# Shaping a minibinder against the phosphatase SixA

Our starting design was a 72-residue minibinder, set along an exposed strand of SixA, a phosphohistidine phosphatase from Aquisalimonas. The target sequence may represent one domain of the protein. Every structure and binding outcome here was computed, and none came from an experiment.

Target: MQRVLLMRHGIAEDAGPGQRDSERALTDPGRRRVEAVATDLAATVGPVDRMVSSDYLRAIQTADILARHLQPGQREISTGLVPHGDPASVYDWLGALPDAPVTVLVGHEPQMNLLLGVGLTGTPWGPARFGKASVAMLAFQGGISAGRGQLELFLRAGLGVRSRE

Starting design: MVIKASRVGGDLVVEARQNPDAPDDYVVTVFRRDPDDPDDERVLFVAFLYDATPEEVEEMVEEAYRLARANR

Here is the predicted structure of the unmutated complex.
């Protein structure tokens, strides 16, 4: 049994003048929400074996918070975890890794939602509303592969937080 | 404990319960229950919803129901 956690980064600042999008940092409320999610994840899955994030600052910062709670055995940065990256390539890569009980991916929409859809049905679609700091956990009885995932957990912050501000 | 929203379709049940210690947080449980044997339940998955309005709770229940249909 292998589990893959698909997490969208937390709430980030808008880019300032001259600031690149990849340099947008988490807000303080964004950090607090990621802490709450990380606490619940630690209580649910315990320590994790691998954690891979995109190289955008907000994803790295999200992964930093997660790592304090989940104590990953290995931690990496991937350029394949990008908003419009091919979800099939991510599953090819995951399937080629040595087996590990729990792998965490920290990335962006729409890719996280597409990875959830491909895991569930084998074809790309966005089955959920993947708000910032949301997490889906897929379980795979054999190797990690498209269409073989079972959803076991979904954590989502209320979408109205931004709409109420 | 207290169900704040639910959706039922055949043997598929979705129930949202408020966290008594954090009233804007909810646990949504998705399970199958034999309508002829209500003690025979199988949990499919659980969703946690943080800082939710009542409208967002109902939206999550509908989303969880849709996700359950894909989770075969």
């Amino acid at each position: 049994m292998q589990r893959v956690l698909l997490m969208r980064h937390g709430i980030a600042e808008d880019a300032g003048p001259g600031q690149r999008d990849s340099e947008r940092a988490l807000t303080d409320p964004g950090r607090r929400r990621v802490e709450a999610v990380a606490t619940d994840l630690a209580a649910t899955v315990g320590p994790v074996d691998r954690m891979v994030s995109s190289d955008y600052l907000r994803a790295i910062q999200t992964a930093d918070i997660l790592a304090r709670h989940l104590q990953p055995g290995q931690r990496e940065i991937s350029t394949g975890l990008v908003p419009h990256g091919d979800p099939a390539s991510v599953y090819d890569w995951l399937g080629a890794l040595p087996d590990a009980p729990v792998t965490v991916l920290v990335g962006h929409e729409p890719q996280m939602n597409l990875l959830l859809g491909v895991g569930l049905t084998g074809t790309p679609w966005g089955p959920a509303r993947f708000g910032k700091a949301s997490v889906a956990m897929l379980a795979f009885q054999g190797g990690i592969s498209a269409g073989r995932g079972q959803l076991e957990l979904f954590l989502r912050a209320g979408l109205g937080v931004r709409s109420r501000e | 404990m207290v169900i704040k929203a639910s959706r039922v379709g055949g043997d598929l049940v979705v129930e949202a319960r408020q966290n008594p210690d954090a009233p804007d947080d909810y646990v949504v449980t998705v399970f199958r229950r034999d309508p002829d044997d209500p003690d025979d339940e199988r949990v499919l998955f659980v969703a946690f919803l943080y800082d939710a309005t009542p409208e967002e709770v109902e939206e999550m229940v509908e989303e969880a129901y849709r996700l359950a249909r894909a989770n075969r």

The binder's fourth strand paired with the target's edge, with V46, F48 and Y50 making backbone hydrogen bonds along target residues E152 to G158. Its Y50 also hydrogen-bonded to target D40, and its D51 formed a salt bridge with target R33. Alongside ran the binder's helix, carrying M60, E63, L67 and A70 across the target's strand and a neighboring loop.

A script chose the replacements, each time working from the best design so far, which we will call the current lead.

## 1. F45V, Y50F, R66Q and N71A

We began with F45V, Y50F, R66Q and N71A together, and the predicted loss was large. No reliable pose emerged. Gone were the Y50 hydroxyl that bonded to target D40, the N71 amide that reached target L151, and the F45 ring against target L151 and E152. R66 had held no lasting contact. We could not assign blame among them, and the starting design remained the lead.

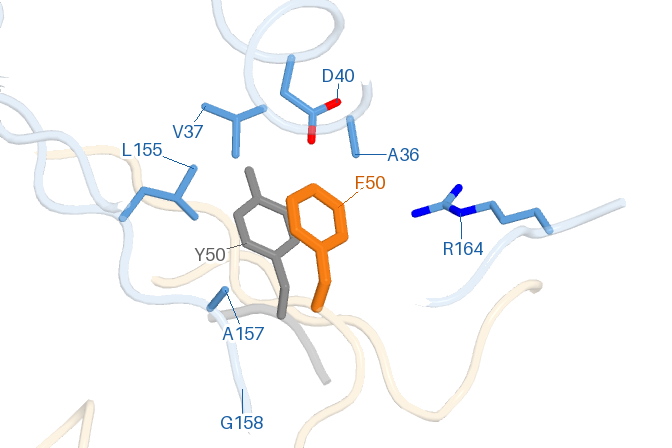
Y50F near target V37, D40, L155 and A157, with the old side chain gray, the new one orange and the target's residues blue. In every panel, a dashed line is a polar contact in that particular model; the text follows the consensus of the predictions, so the two can differ.

## 2. A70G

On its own, A70G was predicted to be damaging, and we left it behind. Alanine, late in the binder's helix, had rested against target W125, whereas the glycine design could not be placed with confidence. Losing the methyl group may have cost both a nonpolar contact and some helix stability.

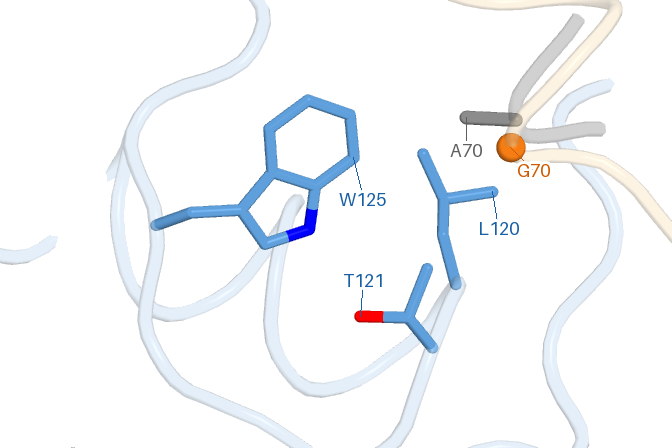
A70G beside target L120, T121 and W125.

## 3. L49V, Y50F, E56A and R72I

The combination of L49V, Y50F, E56A and R72I was far inferior by the score and was discarded. Its position on the target was uncertain. Previously, L49 had lain against target R156, E56 had bonded to the backbone of target L159 and G160, and R72's backbone had bonded to target Q150. Y50F again removed the hydroxyl facing target D40, which made it a suspect, though it was never tested alone.

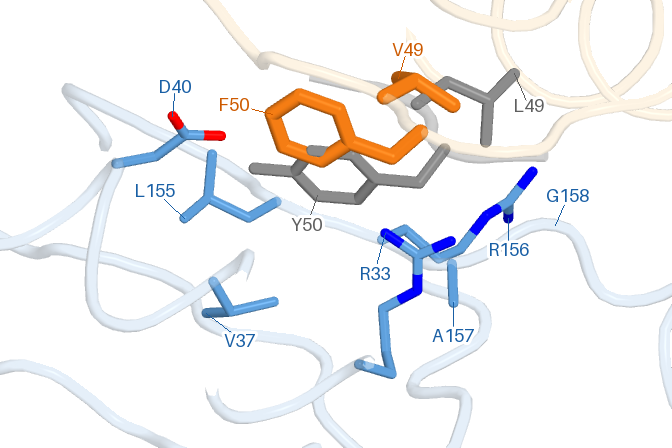
Y50F and L49V, laid onto the earlier design's pose, near target R33, V37, D40 and R156.

## 4. N71D

N71D brought a predicted loss, so asparagine stayed. Just past the binder's helix, it had touched target Q150 and L151 and hydrogen-bonded to the latter's backbone. Aspartate yielded no dependable pose. It has nearly the same shape, but carries a charge and lacks the amide's hydrogen-bond donor, and either difference could have mattered.

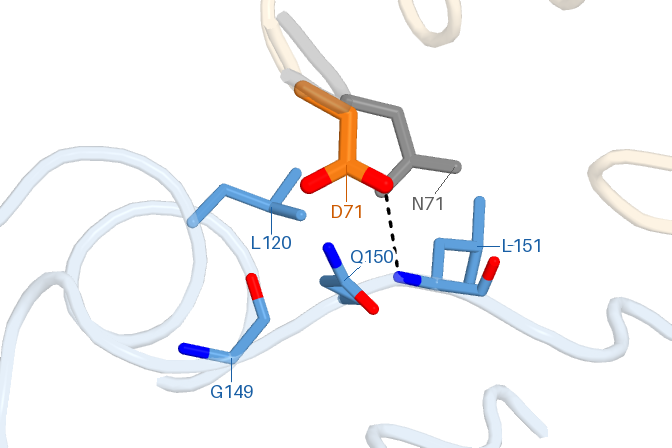
N71D beside target G149, Q150 and L151.

## 5. L44M

L44M was predicted to be tolerated, leaving the lead unchanged. Leucine and methionine alike only grazed target L151 and E152 from the binder's pairing strand. So marginal a position probably had little reason to prefer one nonpolar chain over the other.

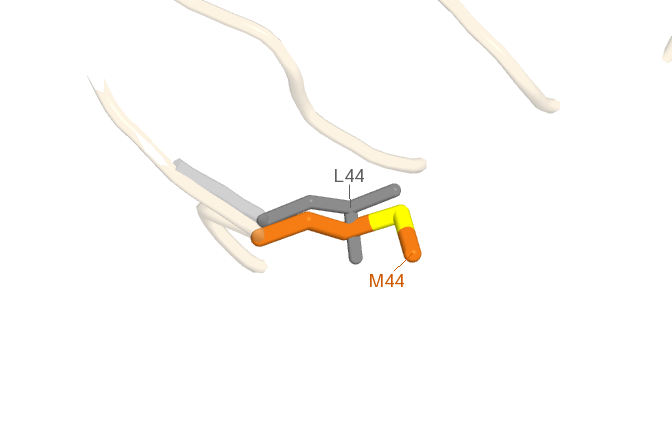
L44M, with no target residue close enough to be drawn.

## 6. M60F

With M60F came a large predicted gain, and this design became the current lead. Both side chains reached from the binder's helix to target F154 and R156. The partners were the same, so the difference presumably lay in fit: a flat, rigid ring can suit both an aromatic neighbor and the face of an arginine. The gain came even though F48 lost contact with target D40, and E63 lost its bond to the backbone of target R129.

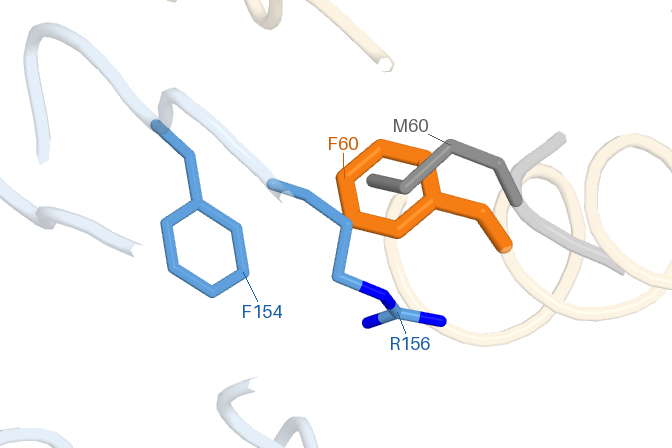
M60F against target F154 and R156.

## 7. F45Y

F45Y was predicted to be severely damaging, and we kept phenylalanine. On the pairing strand, tyrosine still lay against target L151 and E152, and binder F48 even regained contact with target D40. The contacts did not explain the loss. One possibility was that the added hydroxyl sat where it could find neither water nor a bonding partner.

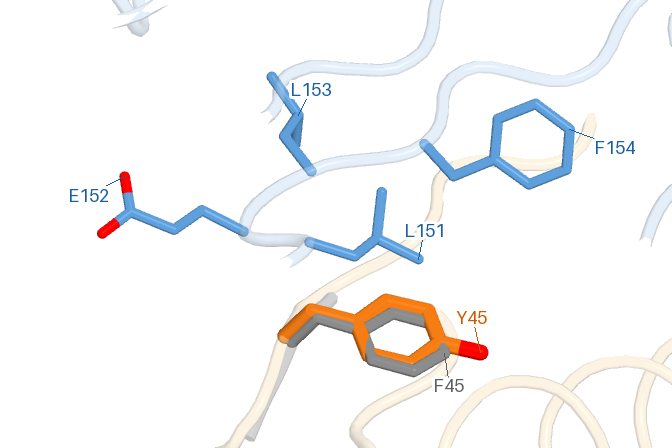
F45Y along target L151, E152, L153 and F154.

## 8. V46I

For V46I, the prediction showed neither gain nor loss, and valine stayed. Both residues hydrogen-bonded to target E152 and F154 through the backbone. Isoleucine is comfortable in a strand, just as valine is, so it plausibly left that pairing undisturbed.

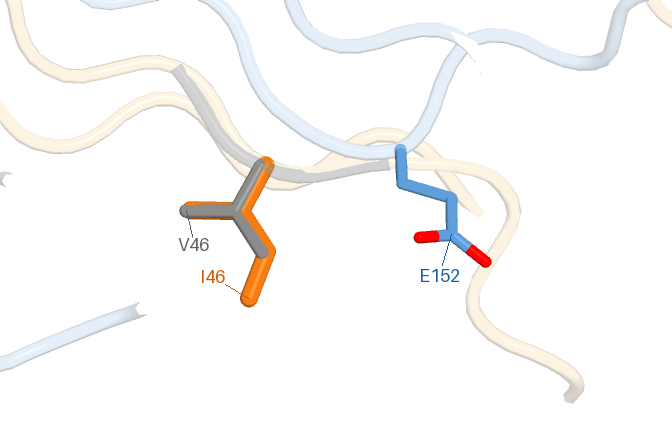
V46I beside target E152.

## 9. A70L

A70L was superior by the score and joined M60F in the current lead. Alanine had by now been touching target L120 and W125, and leucine extended that reach to T121. Elsewhere, binder F48 picked up target D40 and T44, while E63 traded a salt bridge with target R129 for a bond to its backbone. Taken with the glycine result, this suggested a largely nonpolar patch with room for more than a methyl group.

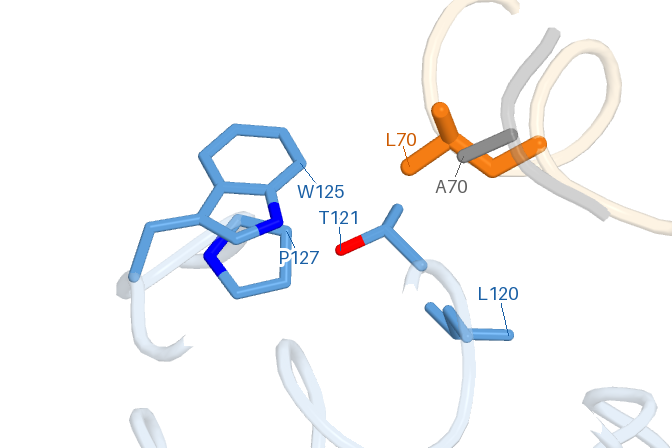
A70L among target L120, T121, W125 and P127.

## 10. A64Q

A64Q was predicted to be damaging and was not adopted. Alanine, in the binder's helix, had made no persistent contact, while glutamine just brushed target F154. The pairing strand gained contacts with target L153, A157 and G158 and lost one with T44. These shifts offered no clear explanation for the decline.

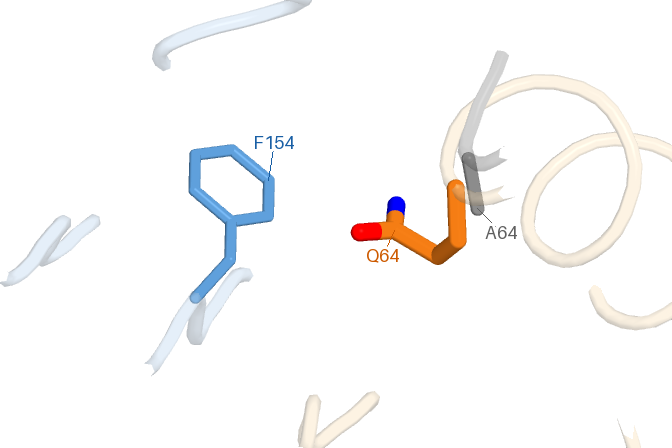
A64Q near target F154.

## 11. D51Q, E63L, L70I and N71F

Next came D51Q, E63L, L70I and N71F, jointly a large predicted loss that left the lead in place. No trustworthy pose was found. The binder had given up the charges that paired D51 with target R33 and E63 with target R156, along with the N71 amide. It had also reshaped the side chain facing target W125. Any of these might have contributed.

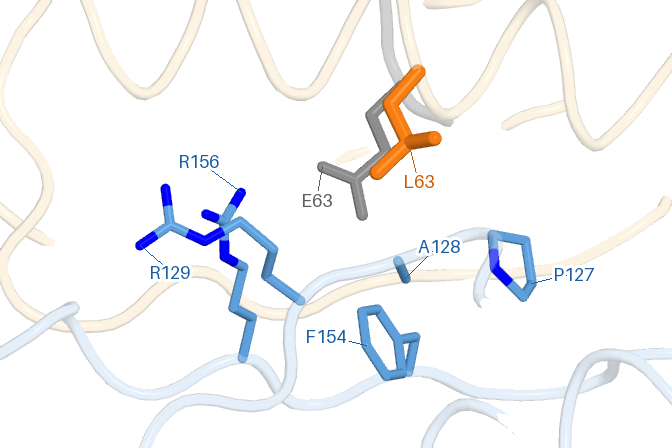
E63L near target A128, R129 and R156.

## 12. T29E

By the score, T29E was level with the current lead, which we retained. Neither threonine nor glutamate, on the binder's third strand, kept up any contact with the target. The new charge apparently had nothing there to attract or repel.

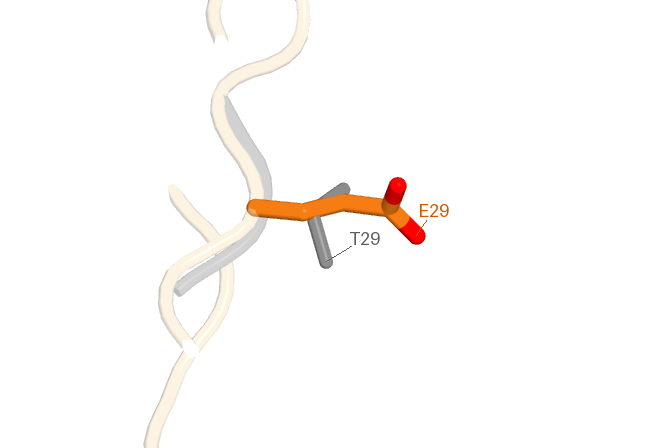
T29E, with no target residue near enough to appear.

## 13. V46I

V46I, now on the lead containing L70, was predicted to be tolerated and was not taken up. The backbone bonds to target E152 and F154 persisted. Binder E56 gained a bond to the backbone of target G160, with no evident benefit.

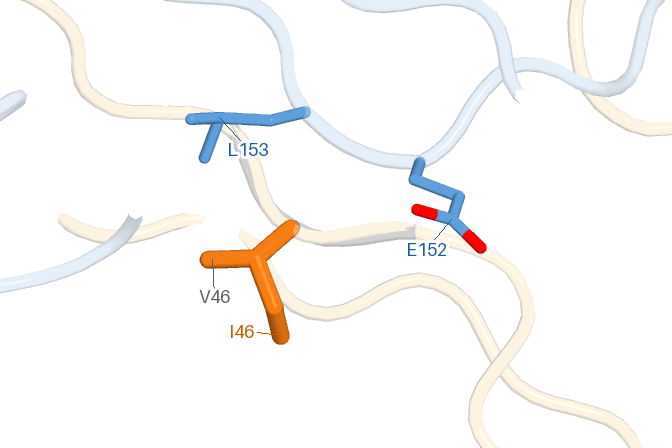
V46I beside target E152 and L153.

## 14. L67F

L67F proved far inferior by the score, so leucine remained. From the binder's helix, leucine had nestled among target P127, L151 and F154. Phenylalanine reached target L116, L120 and A128 but lost F154. Meanwhile, binder L70 came away from target L120 and T121, and E63 from target A128. The larger ring seemed to have won its new contacts by crowding out its neighbors.

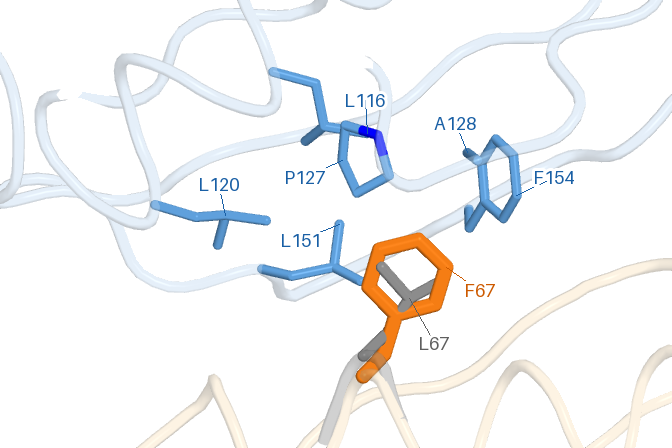
L67F among target L116, L120, P127, A128, L151 and F154.

## 15. R72H

R72H made no appreciable predicted difference, and the lead kept arginine. This terminal residue had bonded to target Q150 through its backbone, whereas histidine only skimmed Q150. That bond therefore appeared to matter little.

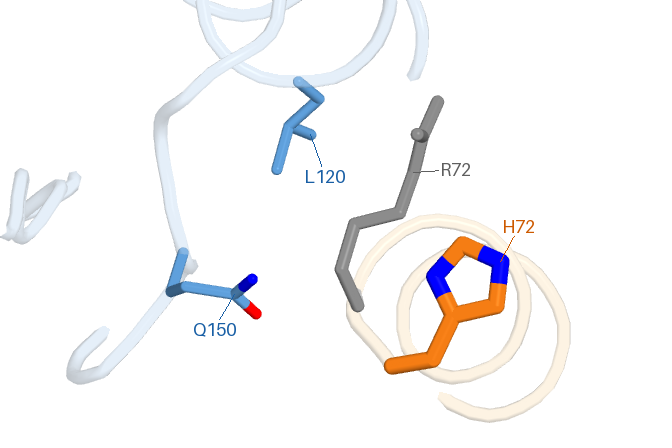
R72H near target L120 and Q150.

## 16. V13F, T29E, F48K and A64Q

Together, V13F, T29E, F48K and A64Q were predicted to be advantageous, and all were carried into the current lead. F48 had lain against target D40, T44 and L155. Lysine kept the backbone bonds to target F154 and R156 and formed a salt bridge with D40, a natural partner for its positive charge. Binder F13 and E29 stayed off the target, and Q64 lightly touched target F154. Elsewhere, the binder gained contacts with target A157 and G158, while Y50 left target L155.

The salt bridge was a tempting explanation, since T29E alone had been neutral and A64Q alone a predicted loss. But neither F48K nor V13F was isolated, so the credit belonged to the combination.

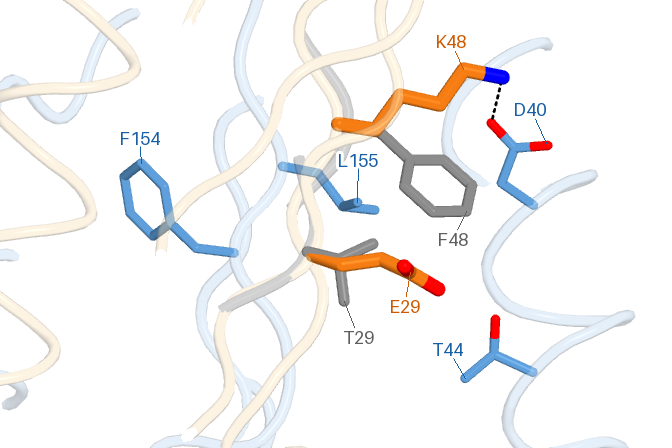
F48K and T29E, with target D40, T44, F154 and L155.

## 17. V46I

On this background, V46I was predicted to be neutral, and the lead stood. Isoleucine preserved the backbone bonds to target E152 and F154 and added a contact with L153. That extra touch was apparently too minor to count.

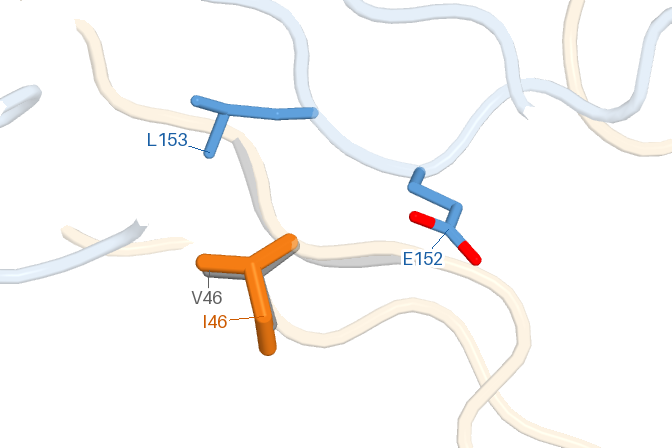
V46I alongside target E152 and L153.

## The best design and what the target wanted

The best overall was design 16, far superior to the start by the score and with a confidently predicted interface. It carried V13F, T29E, F48K, M60F, A64Q and A70L.

Final design: MVIKASRVGGDLFVEARQNPDAPDDYVVEVFRRDPDDPDDERVLFVAKLYDATPEEVEEFVEEQYRLARLNR

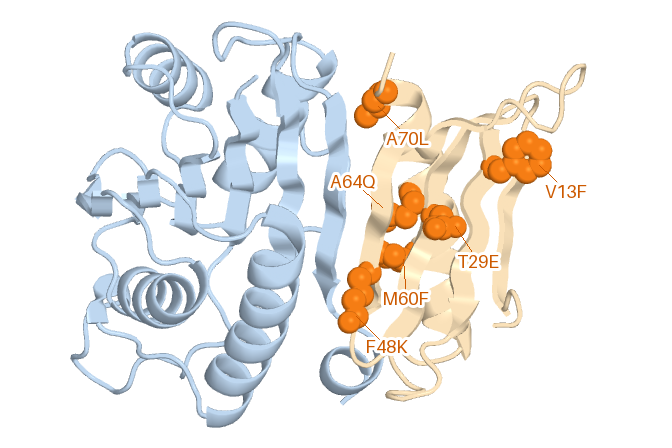
The whole final complex, with the target pale blue, the binder pale orange and side chains that differ from the start as orange spheres.

The predictions favored a binder strand paired with target E152 to G158 through positions 46, 48 and 50, supported by closely fitted nonpolar side chains. They preferred phenylalanine at binder position 60 against target F154 and R156, and leucine at 70 against target L120, T121 and W125. Phenylalanine suited position 45 beside target L151, and leucine suited 67 beside target P127.

Around that core, the favored design matched the target's polar groups. Binder K48 and Y50 met target D40, while the acidic D51, E59 and E63 paired with target R33, R129 and R156, respectively. These pairings were never tested singly. There was more direct support for the amide of binder N71, which bonded to the backbone of target L151.

Binder positions 29, 44, 46 and 72 accepted the replacements tried. The predictions argued against a hydroxyl on the ring at 45, an aromatic ring at 67, glycine at 70, aspartate at 71 and glutamine at 64 on its own. They also disfavored every combination that removed several polar contacts at once.